A histidine in a loop of the target, beta-galactosidase from Enterobacteriaceae, gave this site its character: its ring offered both a hydrogen-bond partner and a flat face for packing. The site also included a nonpolar patch, a glycine-rich loop and several acidic residues.

Target sequence: MIYGDIAYLSEQQKRTFHPVITRVIEYLSQHDLNSLPVGEKVFIQDDSIFYTVVEPMTKPLHECRPEVHRKYLDVHFLIAGEERICVDFDDGENSVVESHLGDRDVIFYADERINDRIITLTPGQFVVVFPEEVHRACYKIDNVEKNQKNSRENRHEFIIGGAGYDKNCPGDGGK

Starting minibinder, 63 residues: MPPRPPTMGGIPVAELAKNPAQVALAREQFEFWYRRYREEEDPDLRDFFLYMAASYLAVLEQA

Predicted complex (target, then binder):
Amino acid sequence: MIYGDIAYLSEQQKRTFHPVITRVIEYLSQHDLNSLPVGEKVFIQDDSIFYTVVEPMTKPLHECRPEVHRKYLDVHFLIAGEERICVDFDDGENSVVESHLGDRDVIFYADERINDRIITLTPGQFVVVFPEEVHRACYKIDNVEKNQKNSRENRHEFIIGGAGYDKNCPGDGGK
Amino acid sequence: MPPRPPTMGGIPVAELAKNPAQVALAREQFEFWYRRYREEEDPDLRDFFLYMAASYLAVLEQA
């Protein structure tokens, strides 16, 4: 996976990524993404590169389902709020709970083998998730002083991949 | 220290190649990305799809 912050991304760092990945990250830094309609799919290049704005509620870890995508890279870029994203390697030994490869390009795994590496995102930060990586999004920040519902997380999900047939929305954003 | 062995997703390619389920997954992934490469006309996307296909080809070559 790639983790970064658009405010601190150097030209040297951007050149270490594949040029298509770099182009998507640069798109994020050059656009007013806070004004876009939630749920609307915006195509950047044909049906191969596109994004949506999602506004999920954050949840306790056990409610964040581990998932993988096989036909695209998923770029999580936080616009507003705070969330944790968990990442693990897909070693091929996870039990499949639910599979939607034919229509949504997602597999959901059972939890018992997942070894979460937790990344806390603040606005302007992003994670690129590859097809061989398991992730959970919308993980709630544990803050005793903020005993409120986490109802205002906004992020862009960019899709880089095999749009030759992809009717799917990215991940299970419909909490 | 010897050079780090090639990895995919942080897992050594030689380890993935020992698992028949991982080899089958790598074959499906290679065929998918290589097909996208052949169908695509944009040079940058062609290079990206080939880059993705090559990652999974490395597993198949070790199997």
């Amino acid at each position: 996976m790639i983790y970064g912050d658009i405010a601190y991304l150097s030209e040297q760092q951007k050149r270490t990524f594949h040029p298509v990945i770099t182009r998507v990250i640069e798109y994020l830094s050059q656009h007013d993404l806070n004004s876009l309609p939630v749920g609307e799919k915006v195509f950047i290049q044909d049906d191969s590169i596109f994004y949506t704005v999602v506004e999920p509620m954050t949840k306790p870890l056990h409610e964040c389902r581990p998932e993988v995508h096989r036909k695209y890279l998923d770029v999580h870029f936080l616009i507003a709020g705070e969330e944790r994203i968990c990442v693990d390697f897909d070693d091929g030994e996870n039990s499949v709970v639910e599979s939607h490869l034919g229509d949504r390009d997602v597999i959901f795994y059972a939890d018992e083998r997942i070894n979460d590496r937790i990344i806390t995102l603040t606005p302007g930060q992003f994670v690129v998730v590859f097809p061989e990586e398991v992730h959970r999004a919308c993980y709630k920040i544990d803050n005793v002083e903020k005993n409120q519902k986490n109802s205002r997380e906004n992020r862009h999900e960019f899709i880089i991949g095999g749009a030759g047939y992809d009717k799917n929305c990215p991940g299970d954003g419909g909490k | 220290m010897p050079p780090r062995p090639p990895t995919m997703g942080g897992i050594p390619v030689a380890e993935l190649a020992k698992n028949p389920a991982q080899v089958a997954l790598a074959r499906e992934q290679f065929e998918f990305w290589y097909r996208r490469y052949r169908e695509e006309e944009d040079p940058d996307l062609r290079d990206f799809f080939l880059y993705m296909a090559a990652s999974y080809l490395a597993v198949l070559e070790q199997a």

Nothing here was measured in the laboratory; the structures and the effects on binding are all computational predictions.

At the start, the binder's third helix lay against that histidine, H18, and the nonpolar patch. Its second helix ran past target R70, K71 and Y72, and its early loops reached target F89, D91 and E132. Each step made one swap in the parent, the best design up to that point.

Step 1, L45->A, was computed to be strongly unfavorable. In the parent, this third-helix leucine rested against target V20, Q45 and I49. With alanine, the binder could not be placed on the target with confidence. A lone methyl group probably fell short of the surface that the branched leucine had covered, and leucine was kept.

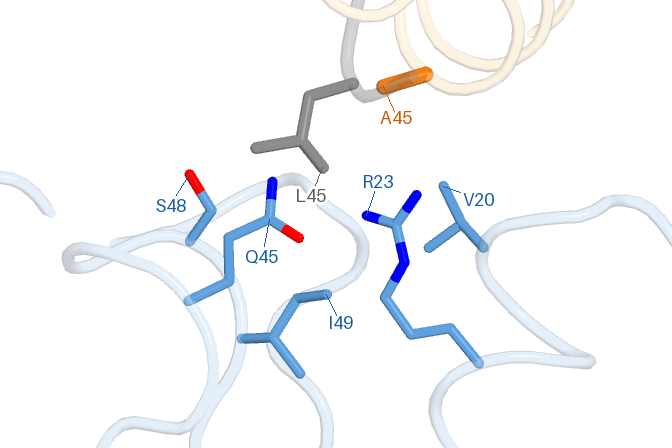
L45->A near target V20, Q45 and I49, with the old side chain in gray, the new one in orange and target residues in blue. In every panel, a dashed line is a polar contact in that particular model; the discussion ignores those that don't recur across predictions.

In step 2, Q29->F, predicted affinity was much lower. The second-helix glutamine had made a hydrogen bond to the backbone of target R70, whereas the variant gave no reliable complex. Phenylalanine cannot supply that bond, and its rigid ring may also have been too bulky for the space.

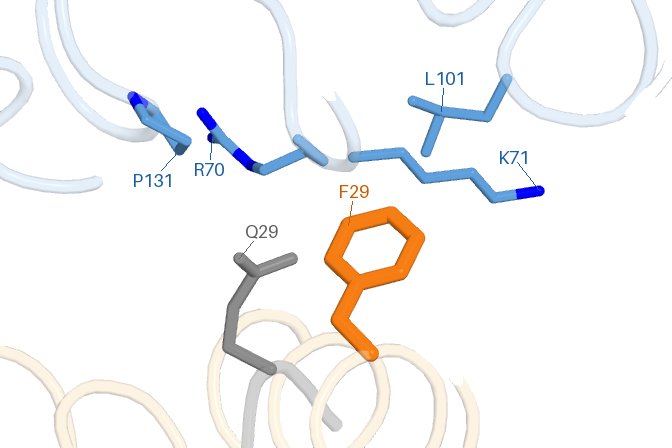
Q29->F beside target R70, K71 and P131.

With M8->L in step 3, predicted binding was greatly improved. Both side chains at this loop position leaned on target E132. Elsewhere, binder Q22 gained packing against target F89, while binder L45 lost touch with target V20. The less flexible leucine may have settled the loop, although the contacts hardly explain so large a gain. This variant became the parent.

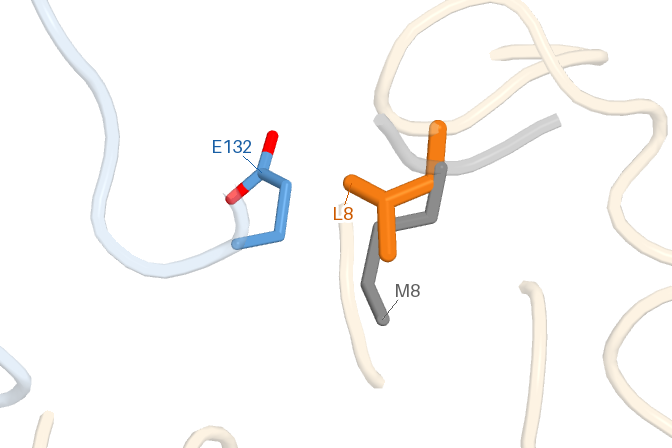
M8->L next to target E132.

Step 4, D47->E, was predicted to be very harmful. The aspartate on the third helix had formed a hydrogen bond with target H18, and no dependable binding arrangement emerged with glutamate. Since the charge was the same, geometry was the likelier cause: an extra methylene can carry a carboxylate past its partner.

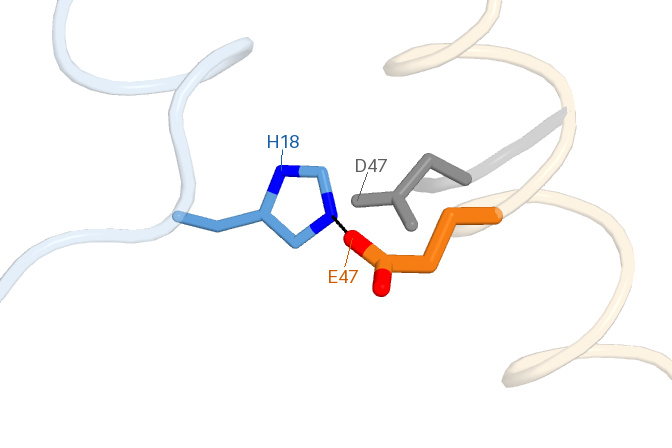
D47->E with target H18.

Predicted binding was sharply reduced by W33->G in step 5. From the second helix, the tryptophan had spread across target K71, Y72, L73, P131 and G161. Without it, the binder's placement became uncertain. Glycine removes the whole side chain and also tends to destabilize helices, so both effects may have contributed.

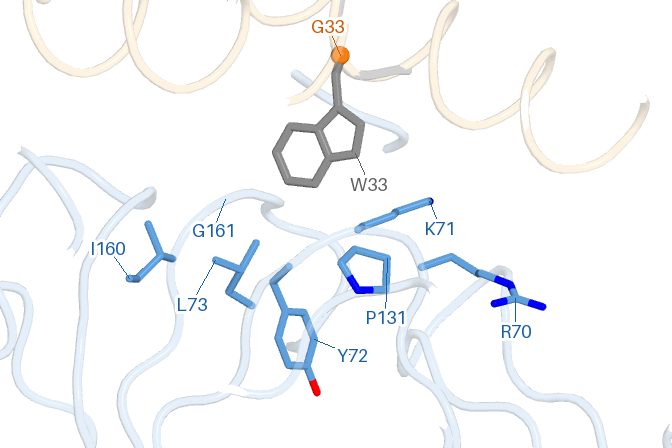
W33->G laid onto the parent's pose, among target K71, Y72, L73, P131 and G161.

Step 6 tried L25->Y, and predicted affinity was far lower. Tyrosine lay against target R70, just as this second-helix leucine had, but binder I11, L16 and Q22 all lost contact with target F89. The larger ring probably shifted that end of the binder. A swap can preserve its own contact while disturbing others.

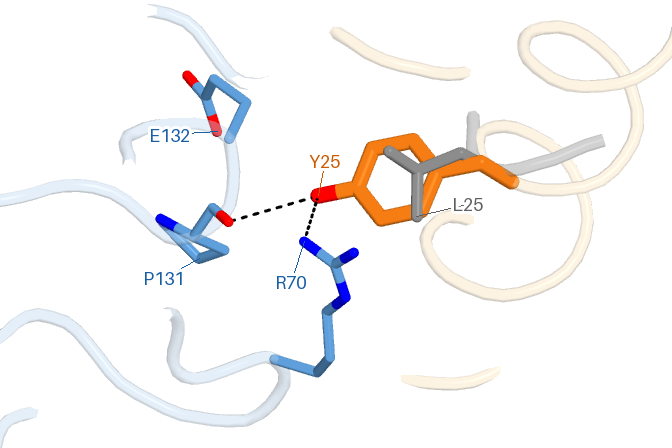
L25->Y near target R70, P131 and E132.

Y51->A, in step 7, was computed to be highly unfavorable. The third-helix tyrosine had packed against target H18, while alanine made no lasting contact. Binder I11, L16 and Q22 again parted from target F89. New contacts, including a salt bridge from binder R36 to target D47, did not compensate. These scattered changes suggest that the ring helped hold the whole binder in position.

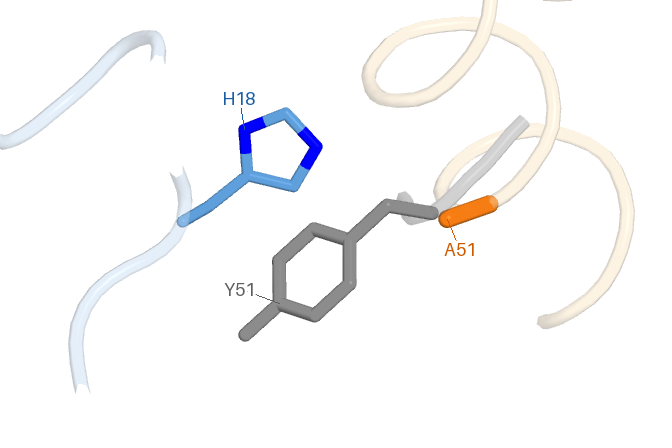
Y51->A beside target H18.

Step 8, S55->R, was predicted to be helpful. Serine at this third-helix position had no consistent partner on the target. Arginine reached across to lie against target F130 and form a salt bridge with target E132. Its long chain and positive tip appeared well suited to an aromatic ring next to an acid. The parent now carried both L8 and R55.

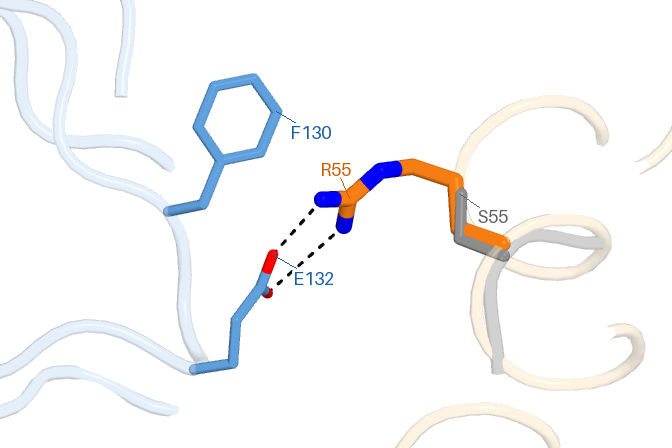
S55->R with target F130 and E132.

After F32->Y in step 9, predicted binding was essentially unchanged. The second-helix ring still rested on target K71, and the new hydroxyl added hydrogen bonds to the backbone of target K71 and G161. Such bonds may only repay the cost of taking polar groups out of water. The parent kept phenylalanine.

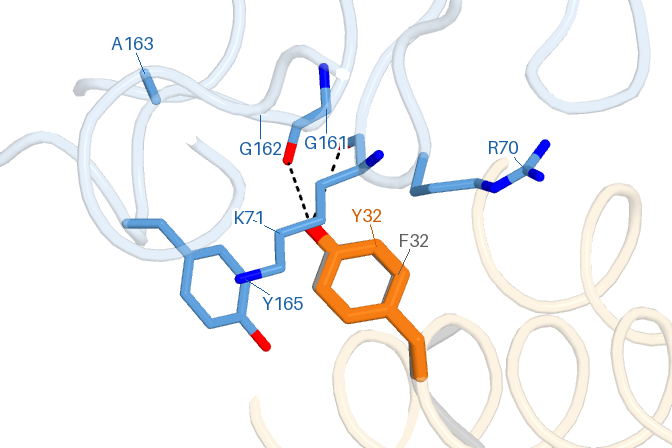
F32->Y near target K71, G161 and G162.

In step 10, R55->H, predicted affinity was lower. Histidine kept neither arginine's packing against target F130 nor its salt bridge to target E132, plausibly because it is shorter and mostly uncharged at neutral pH. Binder D44 gained a salt bridge with target R23, and binder F49 lost contact with target G161. Arginine stayed.

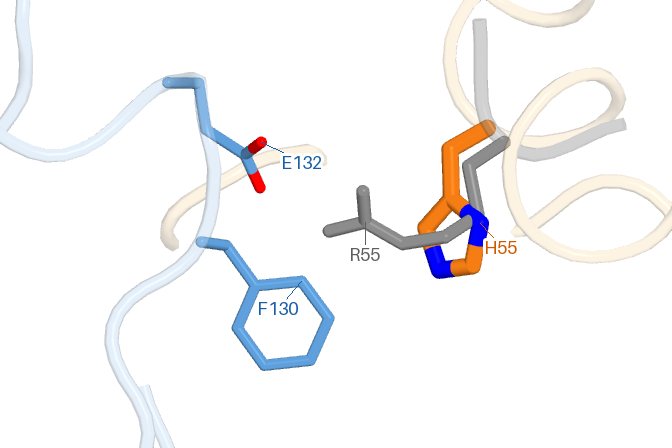
R55->H beside target F130 and E132.

Step 11, Q22->F, was computed to be favorable. This second-helix glutamine had touched target F89 and D91 and hydrogen-bonded to the backbone of target D90 and D91. Phenylalanine packed against target F89, D90, D91 and E132, with a main-chain hydrogen bond to the D91 backbone. Binder N19 also gained hydrogen bonds to target E93 and the backbone of D91. The broad ring seemed to seat this region more snugly, and F22 joined L8 and R55 in the parent.

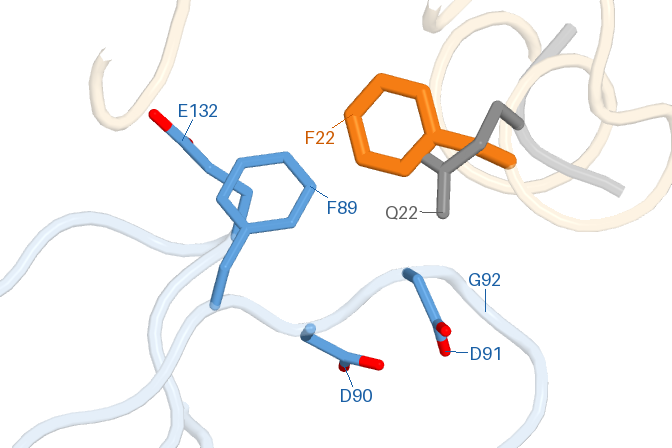
Q22->F among target F89, D90, D91 and E132.

Y56->R, in step 12, was predicted to be severely harmful. The third-helix tyrosine had packed against target E132 and hydrogen-bonded to it. Arginine kept the packing and made a salt bridge, but binder A21 lost target G92, and binder F22 lost target D90 and E132. With binder R55 already paired to that glutamate, another arginine may have crowded the area and displaced its neighbors.

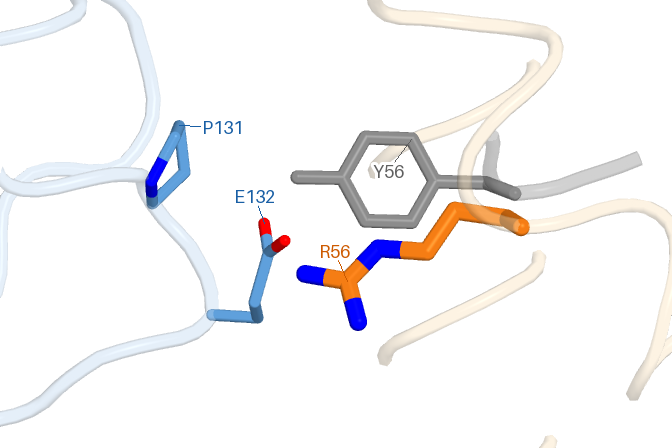
Y56->R next to target P131 and E132.

Step 13, F32->V, was predicted to be harmless. Valine gave up the ring's contact with target K71, while binder R36 moved onto that lysine and lost its hydrogen bond to target S48. Binder W33 gained target P131, and binder F49 lost target G161. Neighbors apparently could make up for a smaller residue here, but with no clear gain the swap was not adopted.

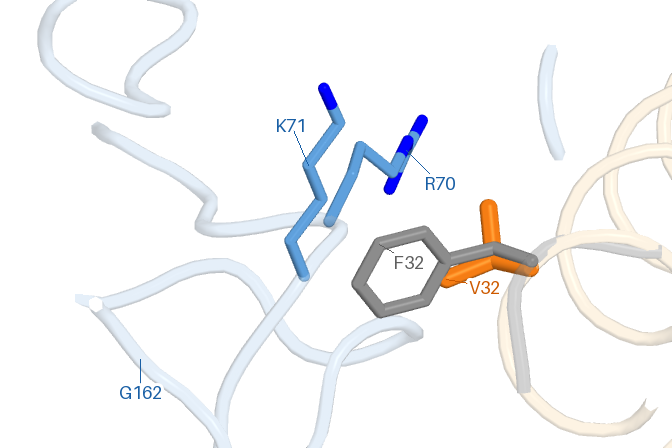
F32->V near target R70, K71 and G162.

R36->T left predicted binding about the same in step 14. The second-helix arginine had hydrogen-bonded to target S48 and the backbone of target G161, whereas threonine only grazed target G162. Binder Q29 also lost contact with target P131. The arginine's bonds seemed to add little net benefit, though the parent retained it.

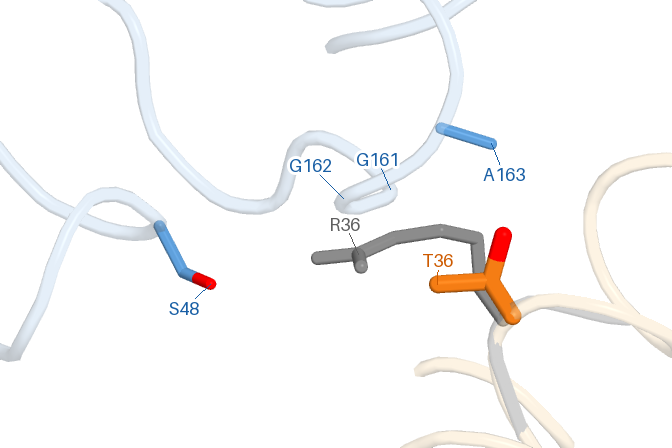
R36->T with target S48, G161 and G162.

Step 15 repeated R55->H, now in the parent carrying F22, and predicted binding was again reduced. The packing against target F130 and the salt bridge to target E132 disappeared as before, this time with no changes elsewhere. That strengthened the inference that arginine's own contacts accounted for its advantage.

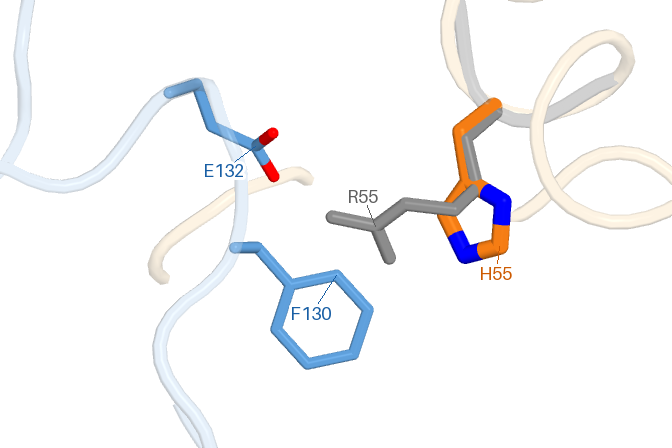
R55->H alongside target F130 and E132.

In step 16, R36->H was computed to be roughly neutral. Histidine rested against target G162 in place of arginine's hydrogen bonds to target S48 and G161. Together with the threonine result, this suggested that the position needed neither a long side chain nor a positive charge. The parent stayed as it was.

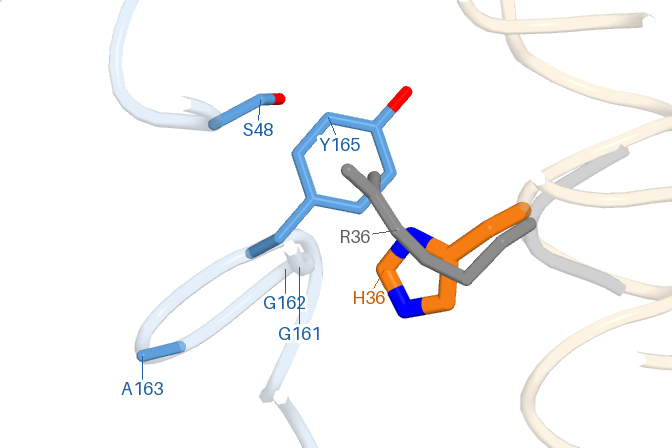
R36->H near target S48, G161 and G162.

With F48->N in step 17, predicted affinity was much lower. The third-helix phenylalanine had nestled among target H18, V20, I21, L73 and I160, and the variant yielded no trustworthy model of the complex. A small polar amide was probably a poor substitute for a large ring in these mostly hydrocarbon surroundings.

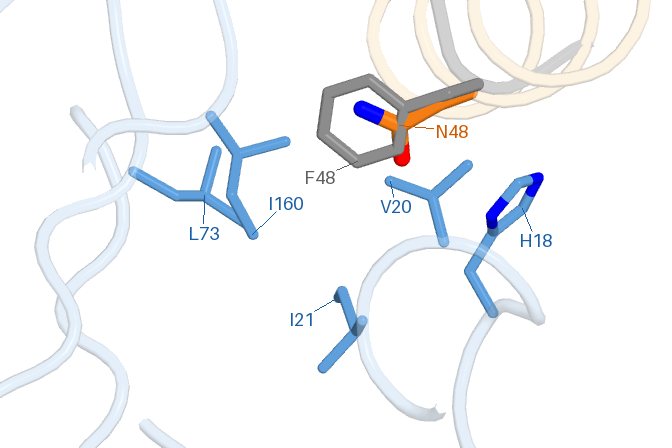
F48->N laid onto the parent's pose, among target H18, V20, I21, L73 and I160.

Step 18, Y56->M, left predicted affinity little changed. Methionine only brushed target E132 and lacked tyrosine's hydrogen bond to it. Binder F22, Q29 and W33 lost contact with target D90, P131 and L73, respectively. The hydrogen bond thus looked dispensable, so the earlier penalty for arginine more likely came from its charge or shape than from removing tyrosine. The parent kept Y56.

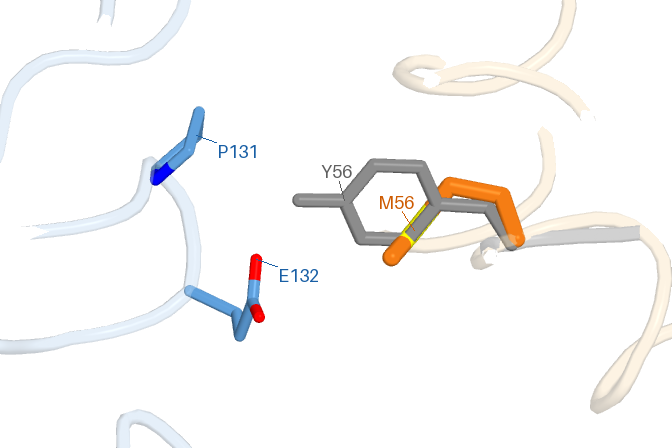
Y56->M beside target P131 and E132.

Step 19, F48->D, was computed to be strongly unfavorable. The ring that had met target H18, V20, I21, L73 and I160 was gone, and the binder again could not be positioned reliably. Burying a charge is costly, but neutral asparagine had also fared badly, so the loss of nonpolar bulk was the simplest explanation for both.

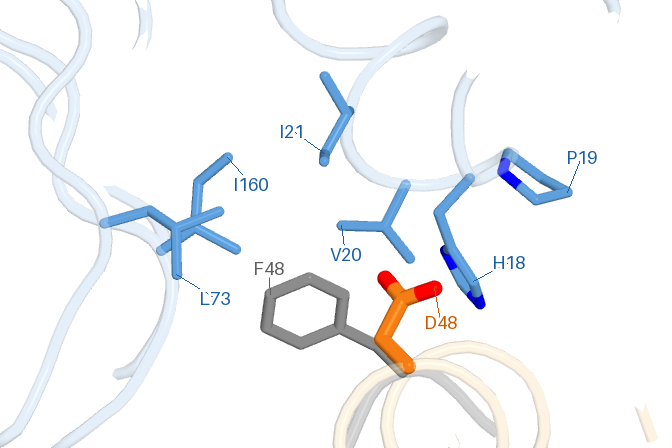
F48->D laid onto the parent's pose, with target H18, V20, I21, L73 and I160.

The best design overall was the parent from step 11, carrying M8->L/Q22->F/S55->R. Its predicted binding was greatly improved over the start, and its interface was modelled with confidence.

Final sequence: MPPRPPTLGGIPVAELAKNPAFVALAREQFEFWYRRYREEEDPDLRDFFLYMAARYLAVLEQA

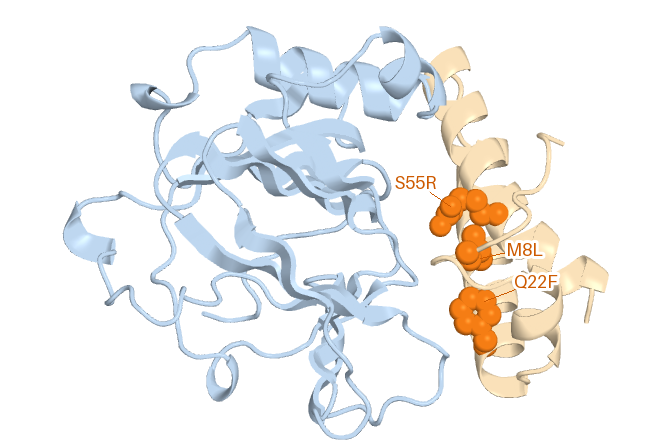
The whole final complex, with the target in pale blue, the binder in pale orange and the side chains changed by M8->L/Q22->F/S55->R as orange spheres.

For this target, the predictions favored a binder built around large nonpolar side chains: F48 in the patch formed by target V20, I21, L73 and I160, W33 across target K71 to L73, and L45 against target Q45 and I49. At target H18 they favored the ring of binder Y51 and the short carboxylate of binder D47. Near target R70 they preferred glutamine at binder position 29, bonded to the backbone, and leucine at position 25.

Predicted gains came from around that core. Leucine at binder position 8 and phenylalanine at 22 both lay against target F89 in the final model, and arginine at 55 had the length and charge to engage target F130 and E132 together. Other binder positions were more forgiving: 32 accepted tyrosine or valine, 36 accepted threonine or histidine, and 56 accepted methionine.

The predictions argued against stripping the binder's side chains at 33, 45 or 51, putting a small polar or charged residue at 48, lengthening the acid at 47, or placing aromatic rings at 25 or 29. They also disfavored histidine at 55 and a neighboring arginine at 56. An added hydrogen bond or salt bridge did not by itself raise predicted affinity, so each is best judged together with the packing around it.